Engineer: The binder covers a helix, nearby strands and loops on the Mrr-like N-terminal domain of a bacterial restriction system protein.

The target sequence: MNVWETAILKSINSLGGEAGLQQIYERLAAYIQLTEEDLTETKWGGRPAYQHQVRSHVTNLRQAGALIRISRGRYSLTEKGLRRIAA

The starting minibinder, which receives all the mutations: GDEEERELERLARTPEGVEEFLRRQEAALRALRIDDELAADFLRYARERLGRHPRADVREDVFENLLIDFPDVVARSRRAQ

Folding the sequences together gives this model.
Amino acid sequence: MNVWETAILKSINSLGGEAGLQQIYERLAAYIQLTEEDLTETKWGGRPAYQHQVRSHVTNLRQAGALIRISRGRYSLTEKGLRRIAA
Amino acid sequence: GDEEERELERLARTPEGVEEFLRRQEAALRALRIDDELAADFLRYARERLGRHPRADVREDVFENLLIDFPDVVARSRRAQ
């Protein structure tokens, strides 16, 4: 599991175990250092590029069973997701 | 979960549904008169994202993420005009 996936899971956990994409974007800086490249606009413009990466990683985390989607753009940690960040 | 979520779930289940989703995006881009190169770029990106995910629930997430990106593509097109 890469540092992005860890940061996303920790962000959701710090928000109570359930969070929307916008909340994740805003909390993520507490768990990973965003570079200048991450803060540059996406290919489509209007949003920082790291938001694309977050959405890609959220999809991978769902594939791995660490997250479930509870509604559009809103995700909850599973027991598997919690175990991955337990220390 | 609404009618929209049920439709995305339905489309995500089969390769035919994935192609229908892509056709709907292409038609929407065309109806909005989005630049051909930009539209082709977005559709190529969409196909790459959808081709990596064998599970239907993961494909449904990709659909939703593409729908989040769609207004950005439109806005970029408008700024270039």
């Amino acid at each position: 599991m890469n540092v992005w996936e860890t940061a996303i899971l920790k962000s959701i956990n710090s928000l109570g175990g359930e969070a929307g994409l916008q909340q994740i974007y805003e909390r993520l800086a507490a768990y990973i250092q965003l570079t200048e490249e991450d803060l540059t606009e996406t290919k489509w413009g209007g949003r920082p590029a790291y938001q694309h990466q977050v959405r890609s990683h959220v999809t991978n985390l769902r594939q791995a069973g660490a997250l479930i989607r509870i509604s559009r753009g809103r995700y909850s940690l599973t027991e598997k997701g919690l175990r991955r960040i337990a220390a | 979960g609404d009618e929209e979520e049920r439709e995305l779930e339905r489309l995500a289940r089969t390769p035919e549904g994935v192609e229908e989703f892509l056709r709907r995006q292409e038609a929407a881009l065309r109806a909005l008169r989005i630049d051909d190169e930009l539209a082709a770029d977005f559709l190529r990106y969409a196909r790459e994202r959808l081709g990596r995910h064998p599970r239907a629930d993961v494909r449904e997430d990709v659909f939703e993420n593409l729908l989040i990106d769609f207004p950005d593509v439109v806005a970029r097109s408008r700024r270039a005009q």

What does that surface offer?

Analyst: The target has a loop tryptophan, W44, a helical face running from H52 to Q63, and the positively charged R47, R55, R62, R69 and R72. The binder meets it mainly with helices 3 and 4. All structures and binding effects here are model predictions, and experiments might disagree.

Engineer: The first trial is R55->T/D69->Q. Binder R55 grazes target R62 and Q63, while D69 contacts target W44 and H52 and forms a salt bridge with target R55. Is predicted binding tighter or looser?

Analyst: Looser, with no reliable pose to inspect. Removing the negative charge that faces target R55 is a plausible cause.

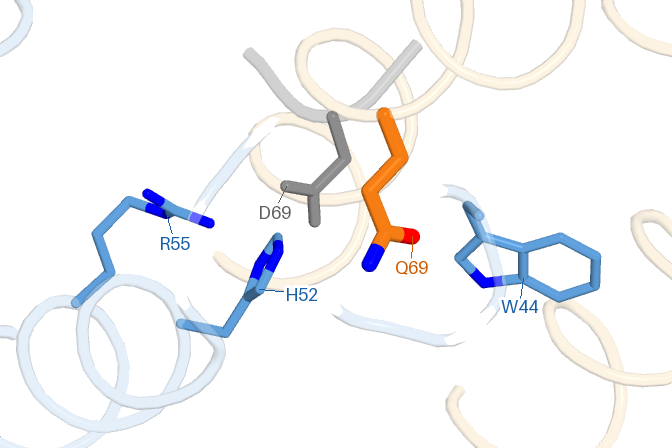
D69->Q near target W44, H52 and R55, with the old side chain gray, the new one orange and target residues blue. Dashes in these pictures mark polar contacts in a single prediction; a bond that most other predictions lack is treated as absent in the text.

Engineer: Y45 rests against target W44. Could Y45->Q/R55->G give a tighter modelled hold?

Analyst: No, it stays similar. Q45 still lies against W44, and G55 brushes target Q63. Neither original side chain seems essential in this design.

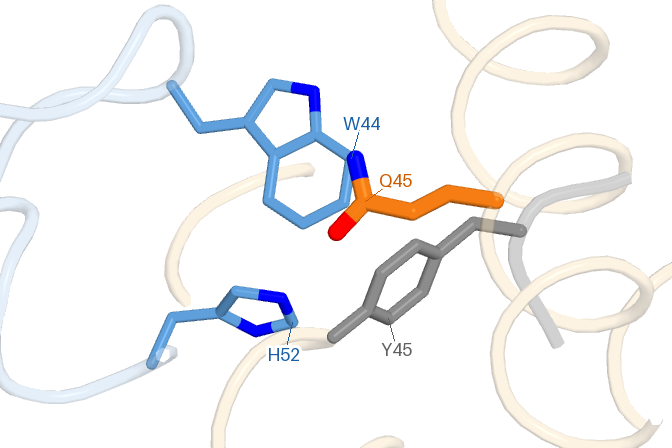
Y45->Q beside target W44 and H52.

Engineer: E20 has no steady target contact, and D41 sits against target W44. Does E20->A/D41->R leave predicted binding intact?

Analyst: No, it impairs it severely, and the pose is uncertain. Another arginine may suit this positive surface poorly, though the mutations cannot be separated.

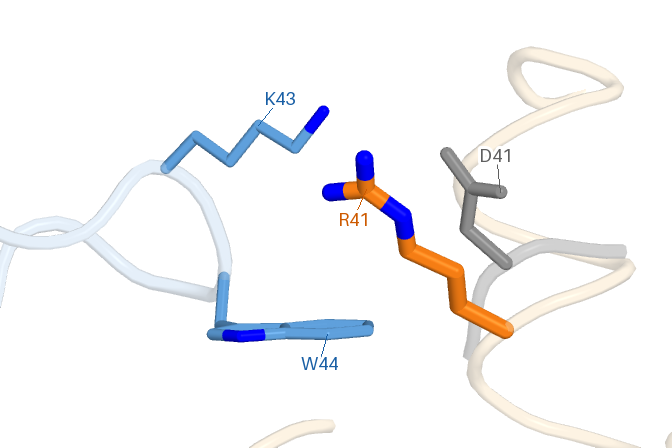
D41->R near target K43 and W44.

Engineer: R79 skims the target's W44 loop. What is the predicted outcome of R55->F/R79->K?

Analyst: No meaningful shift. F55 settles against target Q63, while K79 makes no lasting contact. Binder position 55 appears tolerant, so the starting design remains the incumbent.

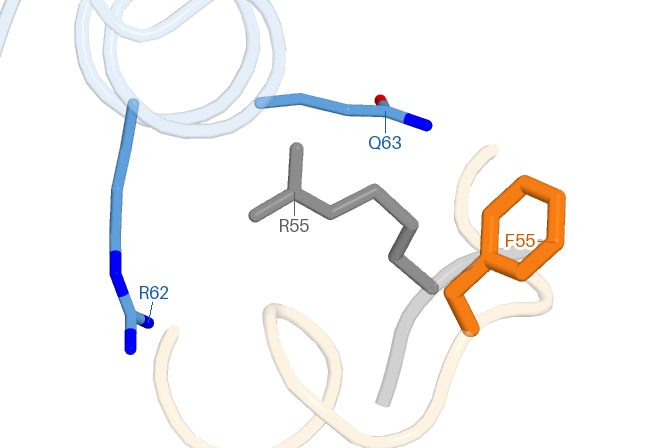
R55->F near target R62 and Q63.

Engineer: A27 is off the interface, and H53, in a binder loop, touches target T59. Is A27->E/H53->F expected to bind more tightly or loosely?

Analyst: Much more tightly, and it becomes the incumbent. F53 spans target T59 and Q63, Y45 engages target H52, and R49 hydrogen-bonds to the backbone of target S56. The larger, nonpolar ring probably covers the helix better, although E27 could contribute without touching the target.

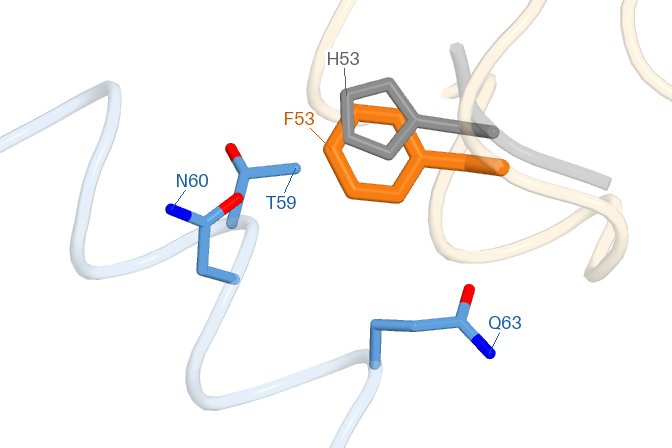
H53->F with target T59, N60 and Q63.

Engineer: E5 now barely reaches target R72, and V62 grazes target T59. Could E5->Q/V62->L tighten the predicted hold?

Analyst: No, it is far looser. Q5 only brushes target R69. L62 packs against T59, but binder P54, R55 and V58 lose contacts around target R62 and Q63. The extra bulk may displace its neighbors, and the lost charge may also matter.

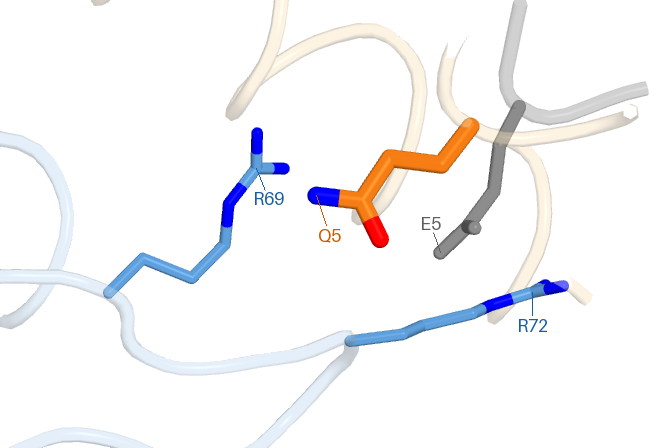
E5->Q near target R69 and R72.

Engineer: R49->I/F53->A replaces the residues touching target S56, T59 and Q63. Does modelled binding survive intact?

Analyst: No, it falls sharply. Neither replacement keeps steady contact. Isoleucine cannot supply arginine's side-chain hydrogen bond, and alanine lacks the ring's reach, which probably leaves the target helix poorly covered.

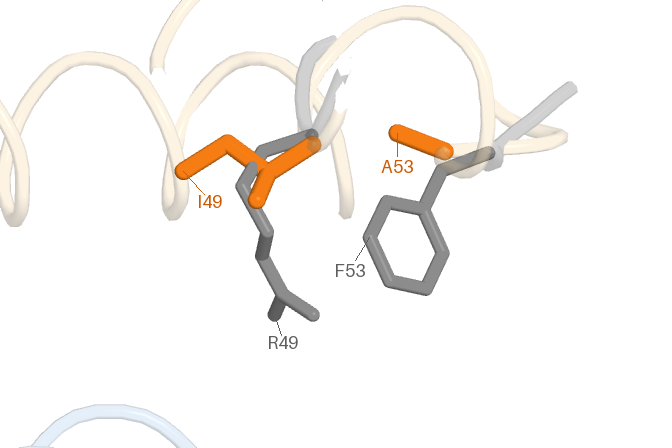
R49->I/F53->A, with the old binder laid onto the new pose.

Engineer: What is the computed outcome of F53->I/E60->F, which replaces that ring and a salt bridge to target R69?

Analyst: A reduction. F60 lies against R69, but I53 loses touch with the target, and the hydrogen bonds from binder Y45 and R49 disappear. Being nonpolar may not be enough at position 53.

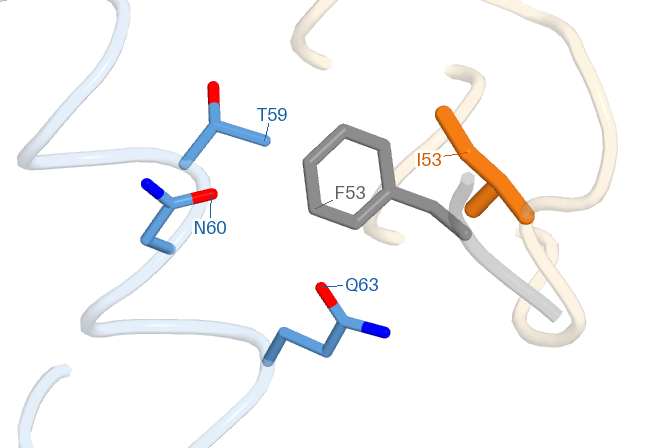
F53->I near target T59, N60 and Q63.

Engineer: E4 grazes target R72, and L38 packs against target W44. Is E4->R/L38->K predicted to be tighter or looser?

Analyst: Looser. R4 makes no steady contact, and K38 only skims target K43 and W44. Both add positive charge near a positive surface, a likely drawback alongside the lost leucine packing.

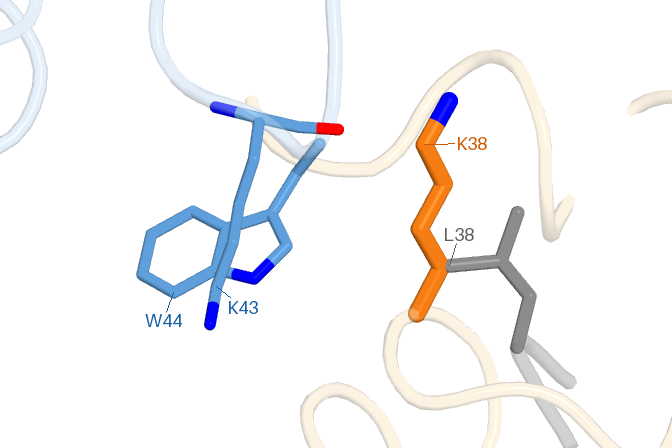
L38->K beside target K43 and W44.

Engineer: R49 bonds to target S56, and P54 rests on target Q63. Could R49->L/P54->T improve the modelled hold?

Analyst: No, it loosens greatly. Both positions lose their target contacts. Leucine cannot replace the hydrogen bond, and removing proline may relax the loop that presents F53.

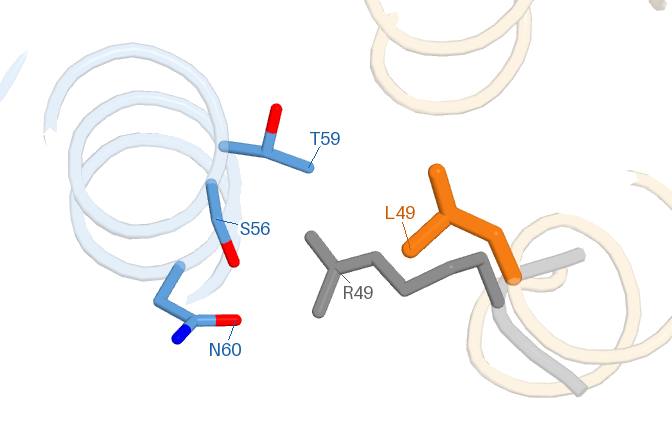
R49->L near target S56, T59 and N60.

Engineer: E64 forms salt bridges with target R69 and R72, and V73 touches target W44. Does E64->P/V73->I preserve predicted binding?

Analyst: No, it damages it badly. I73 still meets W44, and P64 touches R72 without any salt bridge. Proline is the likelier culprit, since it removes the charge and tends to distort a helix.

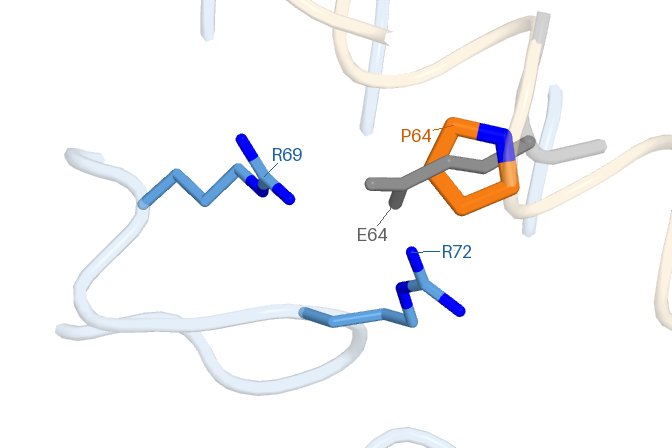
E64->P with target R69 and R72.

Engineer: Binder R55 now hydrogen-bonds to the backbone of target R62, while D69 contacts target W44 and R55. What is the expected outcome of R55->Y/D69->T?

Analyst: A large reduction, with no trustworthy pose. Binder position 55 accepts glycine and phenylalanine in earlier trials, so suspicion falls on losing D69 and its salt bridge.

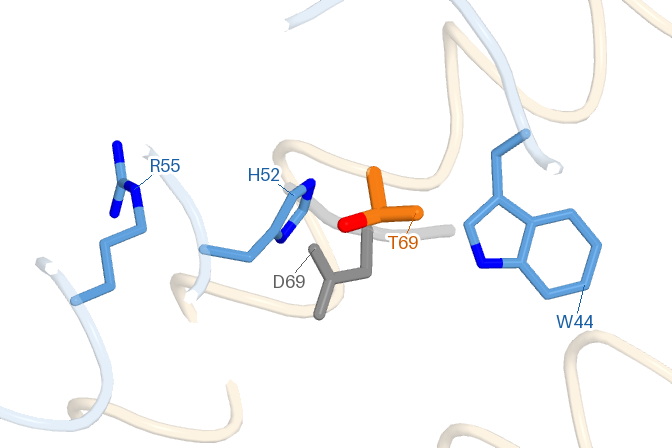
D69->T near target W44, H52 and R55.

Engineer: E5 grazes target R72, and I68 lies against target R55. Is E5->D/I68->D tighter or looser in the predictions?

Analyst: Far looser. D5 gains a salt bridge with R72, and D68 makes a backbone hydrogen bond with target R47, but the packing on target R55 goes. That arginine may need nonpolar cover along its stem more than another acid nearby.

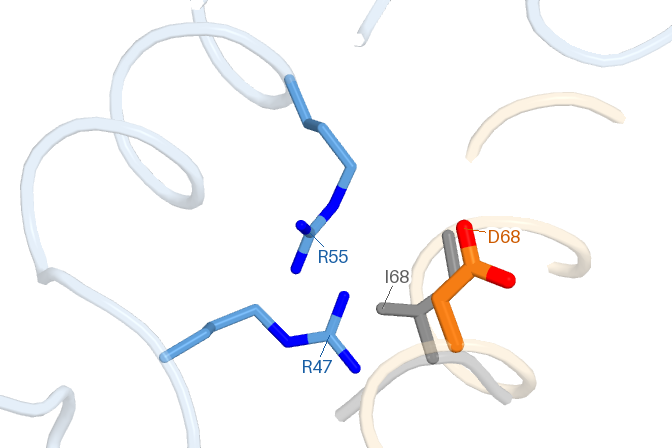
I68->D with target R47 and R55.

Engineer: D41 touches target W44, while D72 nestles against the same loop and pairs with target R47. Could D41->Y/D72->E strengthen the computed hold?

Analyst: No, it weakens greatly. Y41 meets W44, but binder F42 and Y45 lose it, and E72 has no stable contact. The longer acid may fit the loop poorly, or the tyrosine may crowd its neighbors.

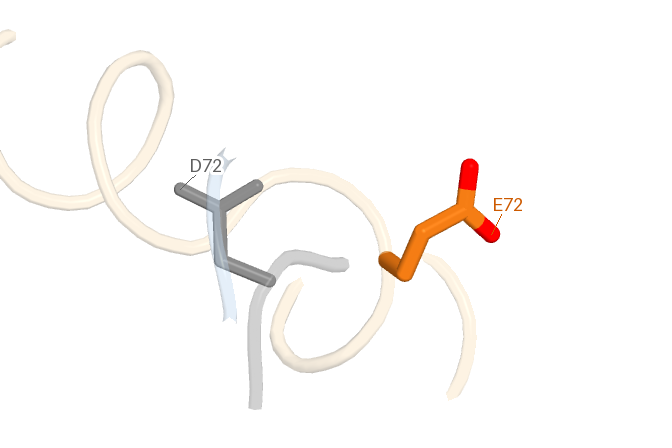
D72->E, with the old binder laid onto the new pose.

Engineer: Binder V58 packs against target R62 and Q63, and D61 forms salt bridges with target R62 and R69. Does V58->L/D61->E leave predicted binding intact?

Analyst: Yes, and it improves it greatly, giving a new incumbent. L58 also reaches target T59. E61 keeps the salt bridges, packs against target R62 and Y75, and hydrogen-bonds to T59 and Y75. Both retain their chemistry with longer reach, which probably fills this site better, though neither earns the credit alone.

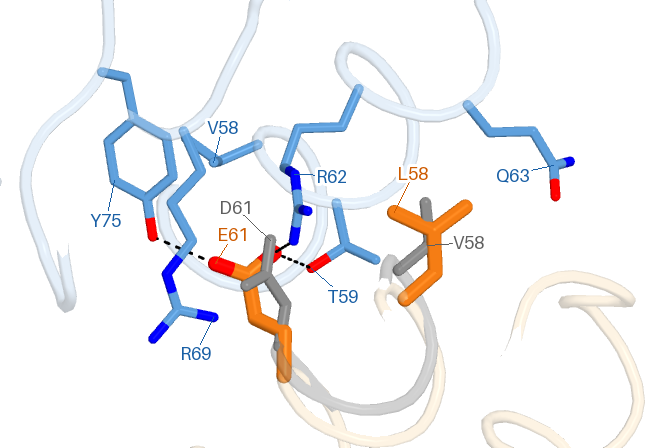
V58->L/D61->E with target T59, R62, Q63, R69 and Y75.

Engineer: V73 now packs on target W44 and shares a backbone hydrogen bond with it. R76 touches target K43 and W44, bonding to the K43 backbone. What is the modelled outcome of V73->I/R76->K?

Analyst: No meaningful shift, so the incumbent stays. Both replacements keep those contacts, as suits their similar chemistry. That also supports blaming proline for the earlier predicted loss with E64->P/V73->I.

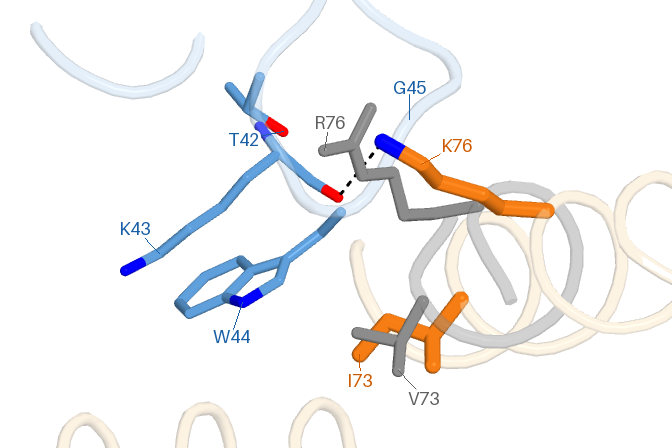
V73->I/R76->K beside target K43, W44 and G45.

Engineer: E5 rests on target R72, and E64 pairs with target R69 and R72. Is E5->D/E64->L predicted to be tighter or looser?

Analyst: Much looser. D5 forms a salt bridge with R72, but L64 only packs against it. Leucine suits helices, so the missing charge at 64 looks important. However, E5->D also appears in an earlier losing pair and cannot be cleared.

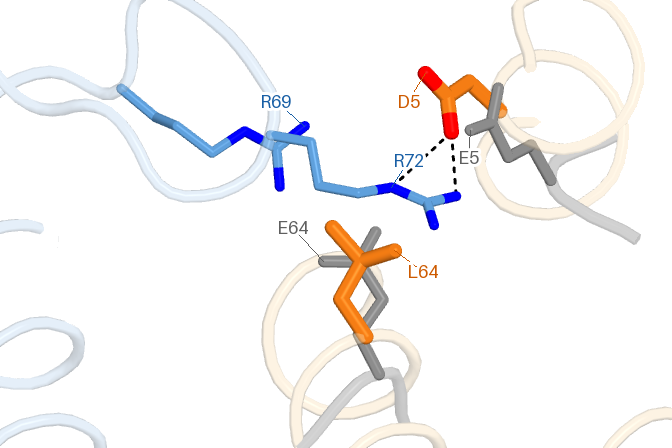
E5->D/E64->L with target R69 and R72.

Engineer: R49 holds target S56, and D72 contacts target G45, G46 and R47. Could R49->N/D72->E give a tighter expected hold?

Analyst: No, a far looser one. Both replacements lose contact, and binder V73 and R76 lose their hydrogen bonds to the target loop. Asparagine is probably too short, and glutamate again seems a poor fit despite keeping the charge.

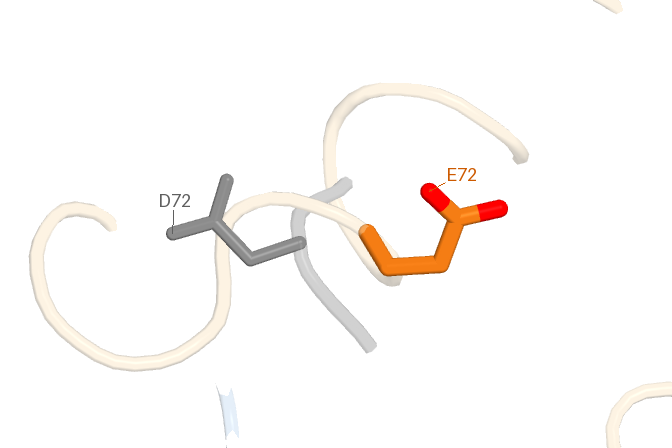
D72->E, shown with the old binder superimposed on the new pose.

Engineer: V62 grazes target T59, and R76 contacts target K43 and W44. Does V62->A/R76->A leave modelled binding intact?

Analyst: No, it impairs it. A62 loses contact, and A76 keeps W44 but lets go of K43. Since lysine is tolerated at 76, a long hydrogen-bond donor probably helps there, though shrinking V62 may also cost something.

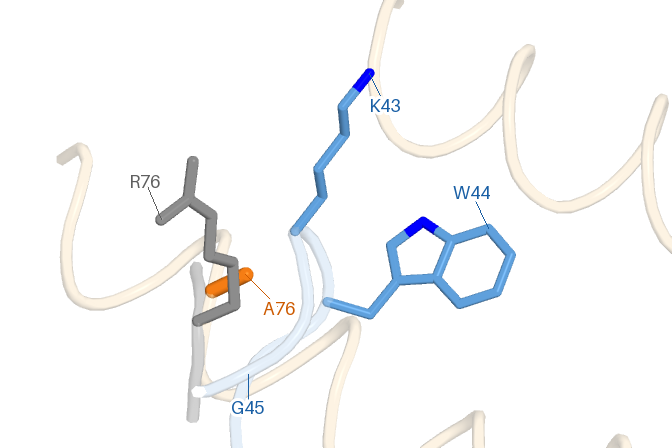
R76->A near target K43, W44 and G45.

Engineer: Which design is best overall?

Analyst: The one carrying A27->E/H53->F/V58->L/D61->E, with a confidently modelled interface and much stronger predicted binding than the start.

Its sequence: GDEEERELERLARTPEGVEEFLRRQEEALRALRIDDELAADFLRYARERLGRFPRADLREEVFENLLIDFPDVVARSRRAQ

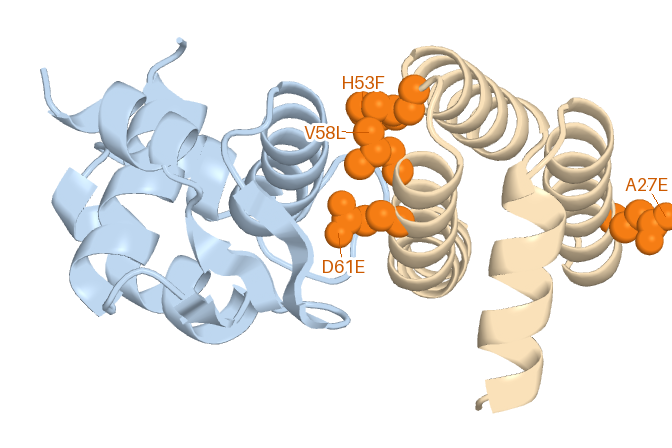
The whole final complex, with the target pale blue, the binder pale orange and side chains that differ from the start as orange spheres.

Engineer: What does this target want from a binder?

Analyst: Every trial pairs mutations, so individual preferences are inferences. The predictions favor acids facing the target's arginines: binder E61 at R62 and R69, E64 at R69 and R72, D69 at R55, and D72 at R47. Length seems to matter, with glutamate favored at 61 and aspartate at 72.

Along the target helix, they favor an aromatic ring at binder 53 and leucine at 58 over target T59 and Q63, arginine at 49 reaching target S56, and isoleucine at 68 covering target R55. Around target W44, they favor nonpolar side chains at binder 38, 42 and 73, with arginine or lysine at 76.

They disfavor neutralizing those acids, putting proline in the middle of helix 4, replacing R49 or F53 with shorter side chains, and adding positive charge beside target K43 and W44.